A tryptophan on a helix, with an arginine right beside it, is the most distinctive feature of this site. The tryptophan offers a broad aromatic face and the arginine a positive charge, and a binder has to answer both. They belong to a SMI1/KNR4 family protein from Actinomycetes; the chain used here may be only one domain of it. The binder is a nanobody, a single antibody domain that makes contact through three loops (CDR1, CDR2 and CDR3) and, in this case, through part of its framework as well.

The structures and the binding effects described here are all computed; plausible as they are, none has been measured.

Target sequence: MKERLTWPVLLGMAISTKGEMEQQGNYLGGVTLPREKAAELAVVDFERSIGEVLPSSYRSFLLHANGWEEFFYTMDLFGLPELLGRGKWRHASFLLQTYSDEGDLCDSGLEIDGLIPVAANQGRDLVVTVREGWPGAGATVWFDGGVIGRFSDFQEFFEHVVDMERAYLARGSSKP

Starting nanobody, the first parent sequence: EVQLVESGGGLVQAGGSLRLSCVASGITFGNGLVAWYRQPPGNERDWVATIYGDHTEYADSVKGRFTVSRDNAKNTLYLQMNSLEPEDTATYYCWDFRRNIWGQGTLVTVSS

In silico complex, binder last:
Amino acid sequence: MKERLTWPVLLGMAISTKGEMEQQGNYLGGVTLPREKAAELAVVDFERSIGEVLPSSYRSFLLHANGWEEFFYTMDLFGLPELLGRGKWRHASFLLQTYSDEGDLCDSGLEIDGLIPVAANQGRDLVVTVREGWPGAGATVWFDGGVIGRFSDFQEFFEHVVDMERAYLARGSSKP
Amino acid sequence: EVQLVESGGGLVQAGGSLRLSCVASGITFGNGLVAWYRQPPGNERDWVATIYGDHTEYADSVKGRFTVSRDNAKNTLYLQMNSLEPEDTATYYCWDFRRNIWGQGTLVTVSS
């Protein structure tokens, strides 16, 4: 079984991929950088306030990047600021309730109380991770009008986006 | 049934003060993460302040003027609003992170 890539390597790959896309002029989204890592004490204080630890993959991401604005087109990866109410959190909260009301969570075997939004845009894109203490803790699901991706954890979701961008880059790399 | 009910809104002159309350039933705030948002007329709902454990965070536009607090014996979240400006006119909502629930809102109107 192959060992998983570390967050410093994954972040470096994501940054490099976006830089290559920008040089080709083919990237339609903005090119941004991840935020500085969250302090471990800040993560611990947040976890104490919600009465649970964060799913390990997402928690580890925060300790290397405290979110990433416009990580994929207009989709932000959430850090502690969003979980505390800043940024696109209000829209993510609205989307979560909307998908619940429309039956999309139930149809996917998910319960609203067991989920944390971890990425969103201002449209229909919502990424959630299953809370610790719930069945399937750490599982990560991407919604856009319905489920468009299911991942074992946040890192697998992140890797999927990088893989999509690398595939796009390969198709568009006819330029010298 | 889980409910959050805001109160304390009203009409106030610029420079004045108001204290909003949010009473929870069906859940206990405790040290949990709870927040105030506001929706100005014709605009999107904006984050105002969050309290979690012993920590508070504020939007830049209200920092120094607003204070969020809670009284766990009354299961109530407060927003003390001082030095009110017409731009603070909005419906103010209470929100609970753990259950992702909102109150019905309380209207604050600040006249010039």

Residues are numbered sequentially along each chain, so the nanobody numbers do not follow an antibody scheme.

The tryptophan is target Trp89 and its neighbor is target Arg90. In the starting model, binder Trp95 and Phe97, both in CDR3, pack against Trp89. Phe97 also reaches target Phe46, Ile50 and Leu83, which form a greasy patch with Leu84. Framework residues Tyr37, Glu44 and Arg45 gather around Arg90, with Glu44 supplying an opposite charge. CDR2 covers target Leu84, Ser49 and Asp45, and its Glu57 pairs with target Arg86. At the far end of CDR3, binder Arg99 pairs with target Asp113 and Asn100 meets target Ser93.

## Asn100→Asp

Asn100 sits near the end of CDR3. Its side chain hydrogen-bonds to target Ser93, to both the side chain and the backbone, and packs against the same residue. The mutation keeps the size almost unchanged but turns a neutral amide into a negatively charged carboxylate.

Predicted binding is far weaker, and the parent sequence stays as it is. The model no longer settles on a dependable placement for the nanobody, so new contacts cannot be read from it. Loss of the amide that served Ser93 is a likely reason.

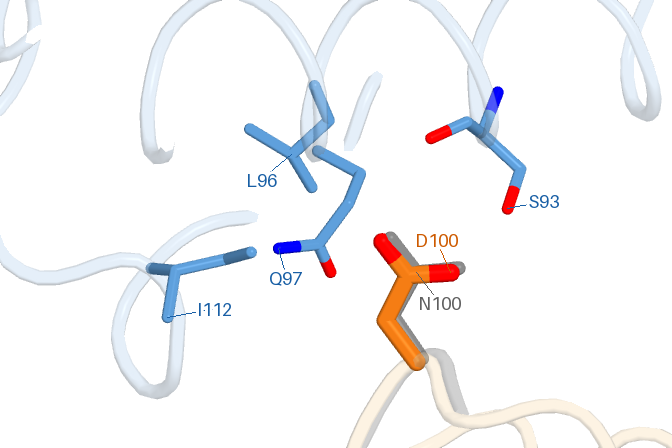
Asn100→Asp laid onto the parent's pose, with the old side chain in gray, the new one in orange and target residues including Ser93 and Leu96 in blue. Here and below, any dashes link polar atoms that lie close in one sampled model; the text goes by what most predictions agree on, which may be fewer bonds.

## Arg99→Lys

Arg99, also in CDR3, packs against target Asp113 and forms a salt bridge with it. Lysine keeps the positive charge but swaps the flat, wide head group for a slimmer one.

Computed binding goes up, and this mutant becomes the parent sequence. The local contacts do not explain the gain, because Lys99 only grazes Asp113 in the new model. Other things shift: binder Leu33 gains a backbone-to-backbone hydrogen bond with target Ser49, and both Leu33 and Arg98 now pack against target Ile50. In exchange, Phe97 leaves Leu83 and the hydrogen bonds from Asn100 to Ser93 are missing from this model.

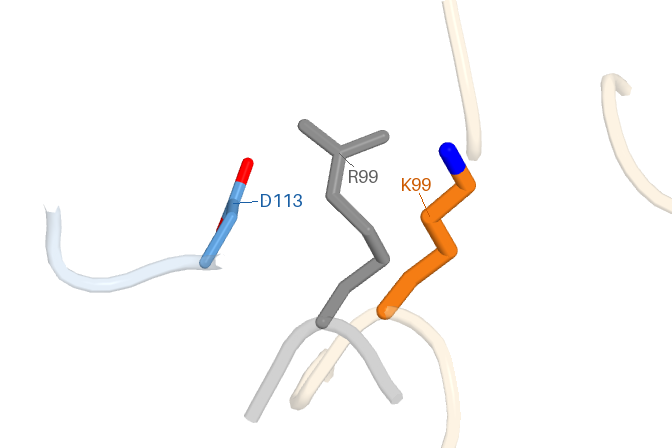
Arg99→Lys beside target Asp113.

## Tyr52→Gln

Tyr52 is a CDR2 residue whose ring packs against target Ser49 and Leu84. Glutamine is polar and flexible, with no ring.

The mutant falls well short of the parent sequence in predicted binding and is not carried forward. No reliable interface emerges from the model. Leu84 is hydrophobic, so trading an aromatic surface for an amide probably costs packing here.

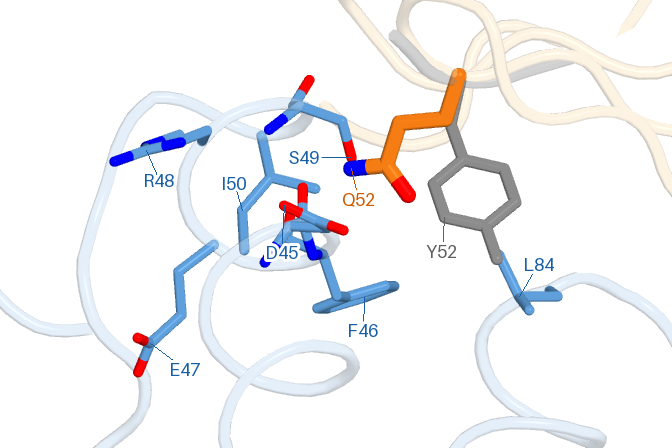
Tyr52→Gln laid onto the parent's pose, near target Ser49 and Leu84.

## Leu33→Val

Leu33, in CDR1, packs against target Phe46, Ile50 and Leu84, and its backbone bonds with that of Ser49. Valine is still hydrophobic but shorter.

Binding is predicted to be stronger, and Val33 joins Lys99 in the parent sequence. Val33 stays packed on Phe46 and Leu84 but gives up Ile50 and the backbone bond to Ser49. Nearby, the backbone of Gly53 picks up a hydrogen bond to Ser49, Tyr37 packs on Gly85, and Phe97 returns to Leu83. Trp47 loses its bond to the backbone of Leu84, and Tyr58 its backbone bond to Arg86. The smaller side chain may simply fit this greasy spot better.

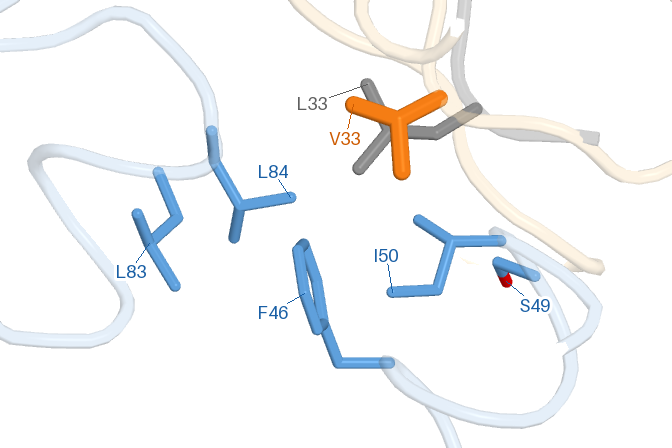
Leu33→Val near target Phe46, Ser49 and Leu84.

## Phe97→Met

Phe97 is the CDR3 residue at the center of the hydrophobic contact, packing against target Phe46, Ile50, Leu83 and Trp89. Methionine is also hydrophobic, but it is a flexible chain without a ring.

Computed binding drops sharply, and the parent sequence is kept. Met97 holds on to Trp89 alone; the other three contacts disappear, as does the backbone hydrogen bond from Gly53 to Ser49. A thin chain probably cannot cover the surface that the aromatic ring did.

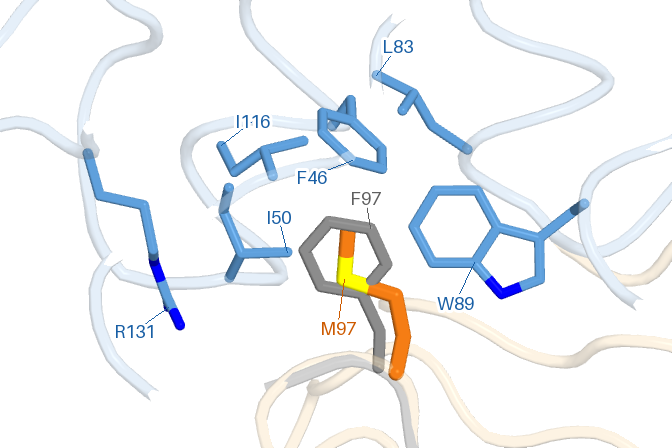
Phe97→Met near target Phe46, Ile50, Leu83 and Trp89.

## Gly53→Ala with His55→Tyr

Both residues are in CDR2. Gly53 uses its backbone to hydrogen-bond to target Ser49, while the side chain of His55 hydrogen-bonds to target Asp45 and packs against it. One mutation adds a methyl group; the other exchanges one polar aromatic for a larger one.

The pair is predicted to bind more weakly, and neither mutation is kept. Tyr55 reproduces both contacts with Asp45, whereas Ala53 only brushes Ser49. The lost backbone bond is a plausible cause, but the two changes were made together, so the blame cannot be assigned.

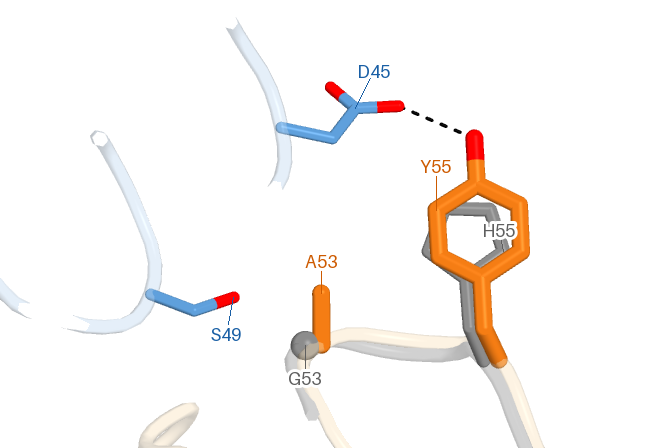
Gly53→Ala and His55→Tyr near target Ser49 and Asp45.

## Asn100→Ser

In the current parent sequence, Asn100 hydrogen-bonds to target Ser93 and packs on it. Serine is polar and uncharged like asparagine, but much shorter and without the amide.

Predicted binding is much weaker, so Asn100 remains. Ser100 no longer engages Ser93 and just skims target Leu96 and Gln97. Framework residue Trp102 loses its own hydrogen bond to Ser93 too, although Trp47 regains one to the backbone of Leu84. The short side chain likely falls short of Ser93. Together with the aspartate mutant, this suggests that polarity alone is not enough and that the amide matters.

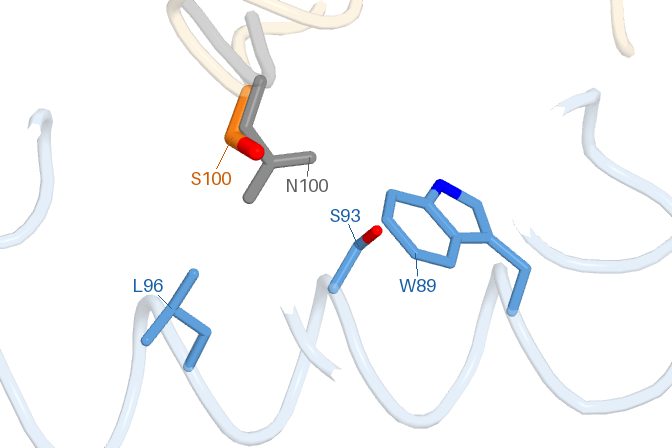
Asn100→Ser near target Trp89, Ser93 and Leu96.

## Glu57→Asp

Glu57, in CDR2, makes only light contact with target Leu84 and Arg86 in this parent. Aspartate carries the same negative charge on a shorter side chain.

Computed binding holds level, and the parent sequence stands. Asp57 forms a salt bridge with Arg86, and the backbone of neighboring Tyr58 hydrogen-bonds to Arg86 as well. These extra contacts bring no predicted benefit. Either acid seems to suit a position facing an arginine.

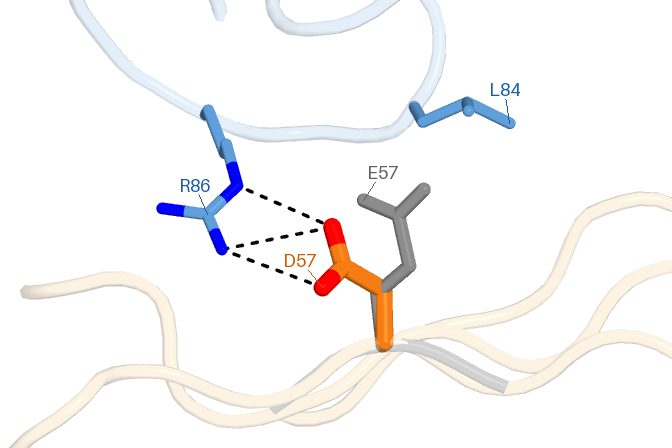
Glu57→Asp near target Leu84 and Arg86.

## Gly32→His

Gly32, in CDR1, has no side chain and lies lightly against target Ser49. Histidine introduces a sizeable polar ring.

Binding is predicted to be far weaker, and Gly32 is retained. This happens even though His32 gains a hydrogen bond to the backbone of Ser49. The likeliest explanation is bulk: a ring placed where there was no side chain may cost more than one new bond returns.

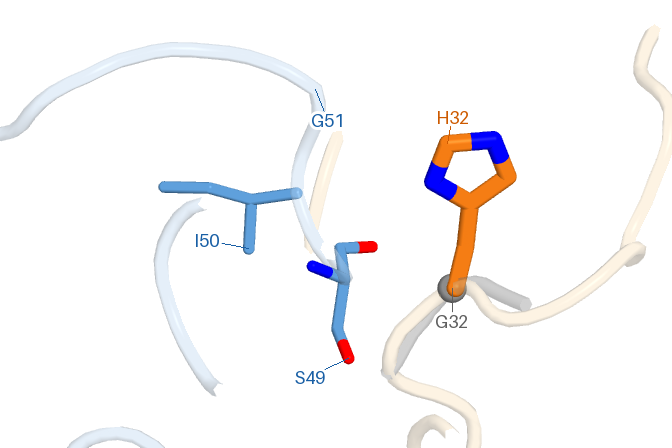
Gly32→His near target Ser49, Ile50 and Gly51.

## Val33→Ile with Tyr52→Ser

Val33 packs on target Phe46 and Leu84, and Tyr52 on target Ser49 and Leu84. The first mutation restores some bulk in CDR1; the second removes a ring from CDR2.

The double mutant loses heavily in computed binding and is set aside. The nanobody also docks differently: Ile33 packs on target Ile50 and Arg131, while Ser52 hydrogen-bonds to target Glu52 and Arg131. Removing the Tyr52 ring may well loosen the original arrangement, but the contribution of Ile33 cannot be separated from it.

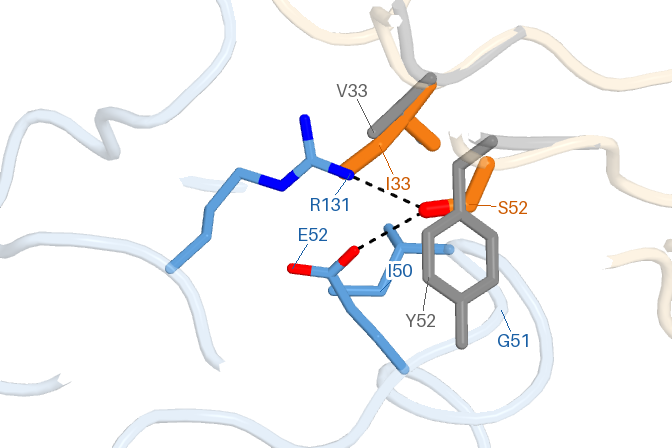
Val33→Ile and Tyr52→Ser in the new pose, with the old binder laid onto it, near target Ile50, Glu52 and Arg131.

## Thr50→Trp with Tyr52→Trp

Thr50, in CDR2, packs on target Leu84 while its side chain hydrogen-bonds to that residue's backbone. Tyr52 packs on Leu84 and Ser49. Both positions now receive the largest natural side chain.

Predicted binding falls a long way, leaving the parent sequence in place. The model offers no trustworthy interface to inspect. Two bulky rings probably crowd the area around Leu84, though which one does more harm is unknown.

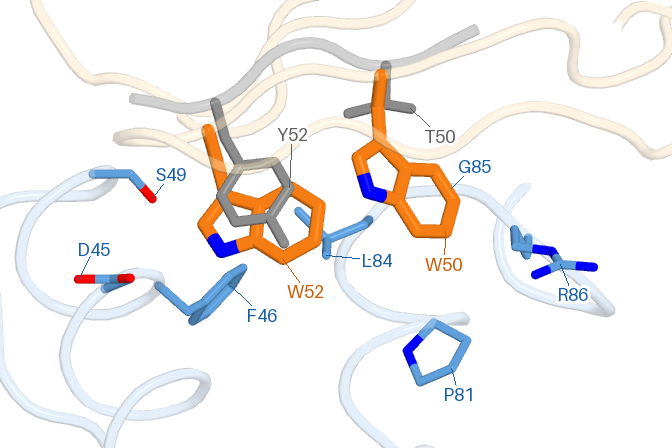
Thr50→Trp and Tyr52→Trp near target Ser49, Leu84 and Gly85.

## Tyr52→Phe

Tyr52 packs on target Ser49 and Leu84. Phenylalanine preserves the ring and removes only the hydroxyl.

This mutant is predicted to bind more weakly, though the drop is smaller than with glutamine, and Tyr52 stays. Phe52 packs on the same two target residues, so the contacts do not account for the loss. The missing hydroxyl is the only chemical difference, and it may help in a way the direct contacts do not show.

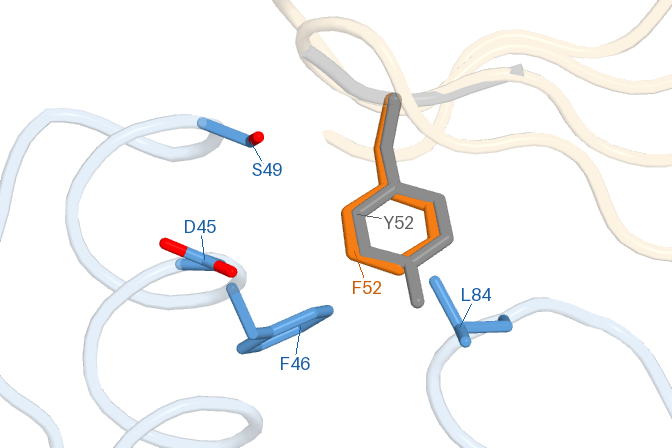
Tyr52→Phe near target Asp45, Phe46, Ser49 and Leu84.

## Thr50→Ile

Thr50 again starts with its packing on target Leu84 and its side-chain hydrogen bond to the Leu84 backbone. Isoleucine is also branched, but it is larger and has no hydroxyl.

Computed binding goes down by a wide margin, and Thr50 is kept. Once more, no firm placement of the nanobody results. The hydrogen bond needs a polar side chain, which isoleucine lacks, and this is the simplest likely reason.

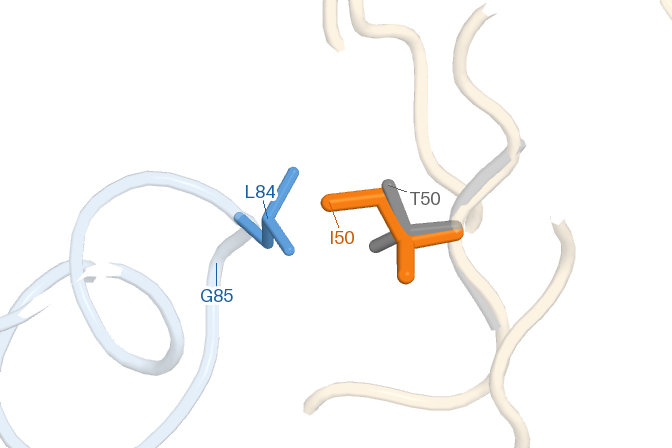
Thr50→Ile laid onto the parent's pose, near target Leu84 and Gly85.

## Asn31→Arg with Gly32→Ser

These neighbors lie in CDR1. Asn31 hydrogen-bonds to target Ser49 through its backbone, and Gly32 touches Ser49 lightly. The mutations add a long positive side chain and a small polar one.

Weaker binding is predicted, and the parent sequence is unchanged. Yet Arg31 keeps the backbone bond, Ser32 keeps the light touch, and binder Arg98 even gains packing on target Ile50. The contacts therefore leave the result unexplained, and the two mutations cannot be told apart.

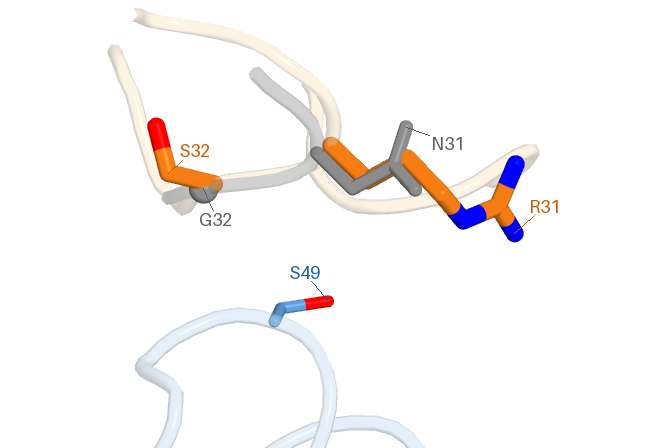
Asn31→Arg and Gly32→Ser near target Ser49.

## Arg98→Lys with Lys99→Arg

Arg98 hydrogen-bonds to target Arg131 through its backbone, and Lys99 forms a salt bridge with target Asp113 in this parent. The two mutations swap the order of the basic residues.

There is essentially no shift in predicted binding, and the parent sequence carries on. Lys98 keeps the backbone bond; Arg99 keeps the salt bridge and adds packing on Asp113. With positive charge preserved at both positions, an even result is reasonable.

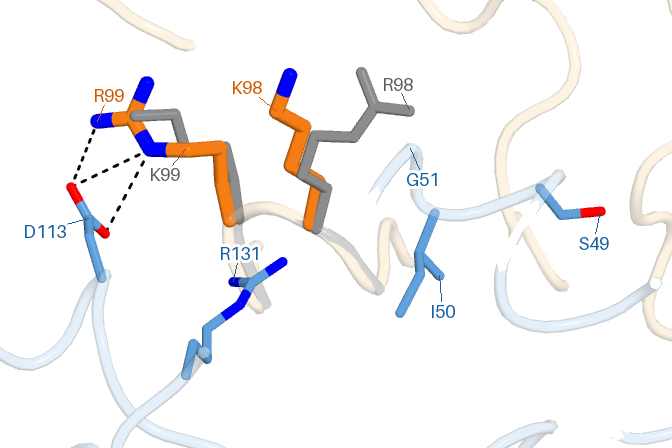
Arg98→Lys and Lys99→Arg near target Asp113 and Arg131.

## Phe29→Leu

Phe29 belongs to CDR1 but has no steady contact with the target. Leucine is a smaller hydrophobic residue.

The mutant matches its parent in computed binding, and the mutation is not adopted. Leu29 does not touch the target either, which fits a position that has little direct say in the interface.

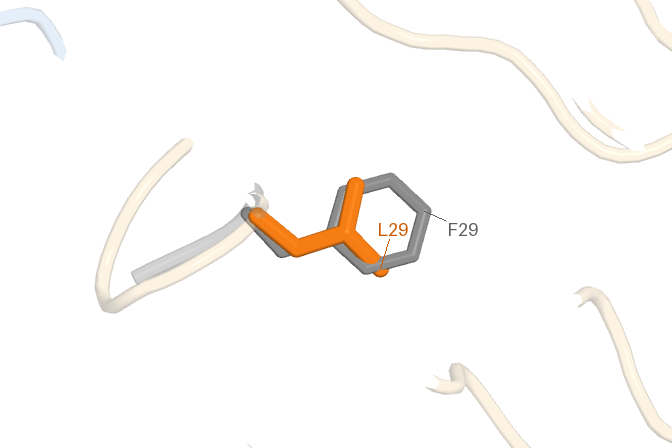
Phe29→Leu, with no target residue close enough to be drawn.

## Arg98→Ala

Arg98 contributes a backbone hydrogen bond to target Arg131. Alanine removes nearly all of the side chain along with its charge.

Predicted binding barely moves, so the parent sequence remains. Ala98 only grazes Arg131. The long basic side chain seems to add little, perhaps because its charge matches that of the arginine it faces.

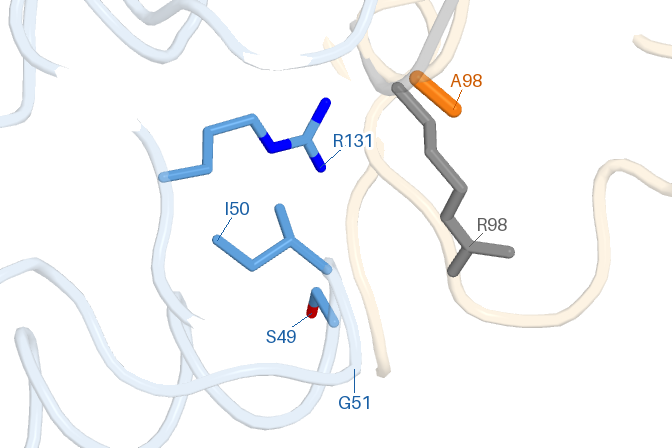
Arg98→Ala near target Ser49, Ile50 and Arg131.

## Val34→Ser with Arg98→Lys

Val34, in CDR1, has no steady contact with the target, while Arg98 has its backbone bond to target Arg131. One mutation makes a hydrophobic position polar; the other keeps a positive charge.

Binding is predicted to be stronger, and both mutations enter the parent sequence. Ser34 still does not touch the target, and Lys98 keeps the backbone bond. Phe97 now packs on target Ile116 instead of Leu83, and His55 no longer packs on Asp45. None of this clearly explains the gain. Nor can it be credited to either mutation, since neither was tested alone.

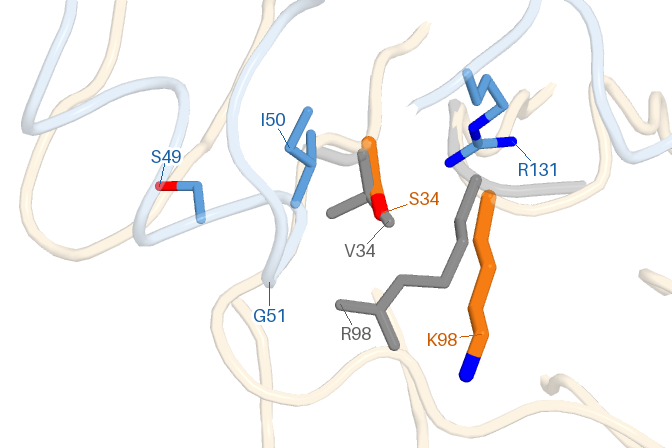
Val34→Ser and Arg98→Lys near target Ser49, Ile50 and Arg131.

## The final design

This last mutant is the best design overall. It differs from the starting nanobody by Leu33→Val, Val34→Ser, Arg98→Lys and Arg99→Lys, and its predicted binding is far stronger than the start's, with a confidently modelled interface.

Final sequence: EVQLVESGGGLVQAGGSLRLSCVASGITFGNGVSAWYRQPPGNERDWVATIYGDHTEYADSVKGRFTVSRDNAKNTLYLQMNSLEPEDTATYYCWDFKKNIWGQGTLVTVSS

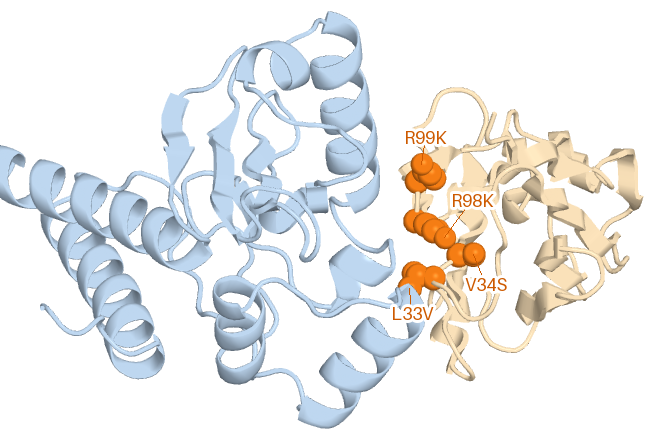
The whole final complex, with the target in pale blue, the binder in pale orange and the side chains that differ from the start as orange spheres.

## What this target wants from a binder

The predictions favor an aromatic center with precise polar contacts around it. Phe97 is the core: it covers target Phe46, Ile50 and Trp89, and methionine is a poor substitute. Trp95 adds a second aromatic against Trp89, though it was never varied. Tyr52 should stay tyrosine. Phenylalanine costs something and glutamine far more, while serine and tryptophan also did badly, each alongside another mutation.

Two positions call for specific polar side chains. Thr50 should keep its hydroxyl facing the Leu84 backbone, and isoleucine is best avoided. Asn100 should keep its amide facing Ser93, since neither a charged acid nor a short serine replaces it.

In CDR1, a compact hydrophobic residue suits position 33, where valine is favored over leucine. Position 32 is best left as glycine: histidine is strongly disfavored, and serine was tried only in a weaker double mutant. Gly53 is also worth leaving alone, with the same caution about a paired test.

Charge matters more loosely. Either acid works at position 57, facing Arg86. A basic residue suits position 99, facing Asp113; lysine was favored over arginine at first, but a later paired swap was neutral. Position 98 is tolerant, accepting even alanine, so it is a reasonable place to adjust other properties. The framework residues Tyr37, Arg45, Trp47 and Trp102 contact the Gly85 to Phe94 stretch of the target in the final model. They remain untested, and the cautious course is to preserve them.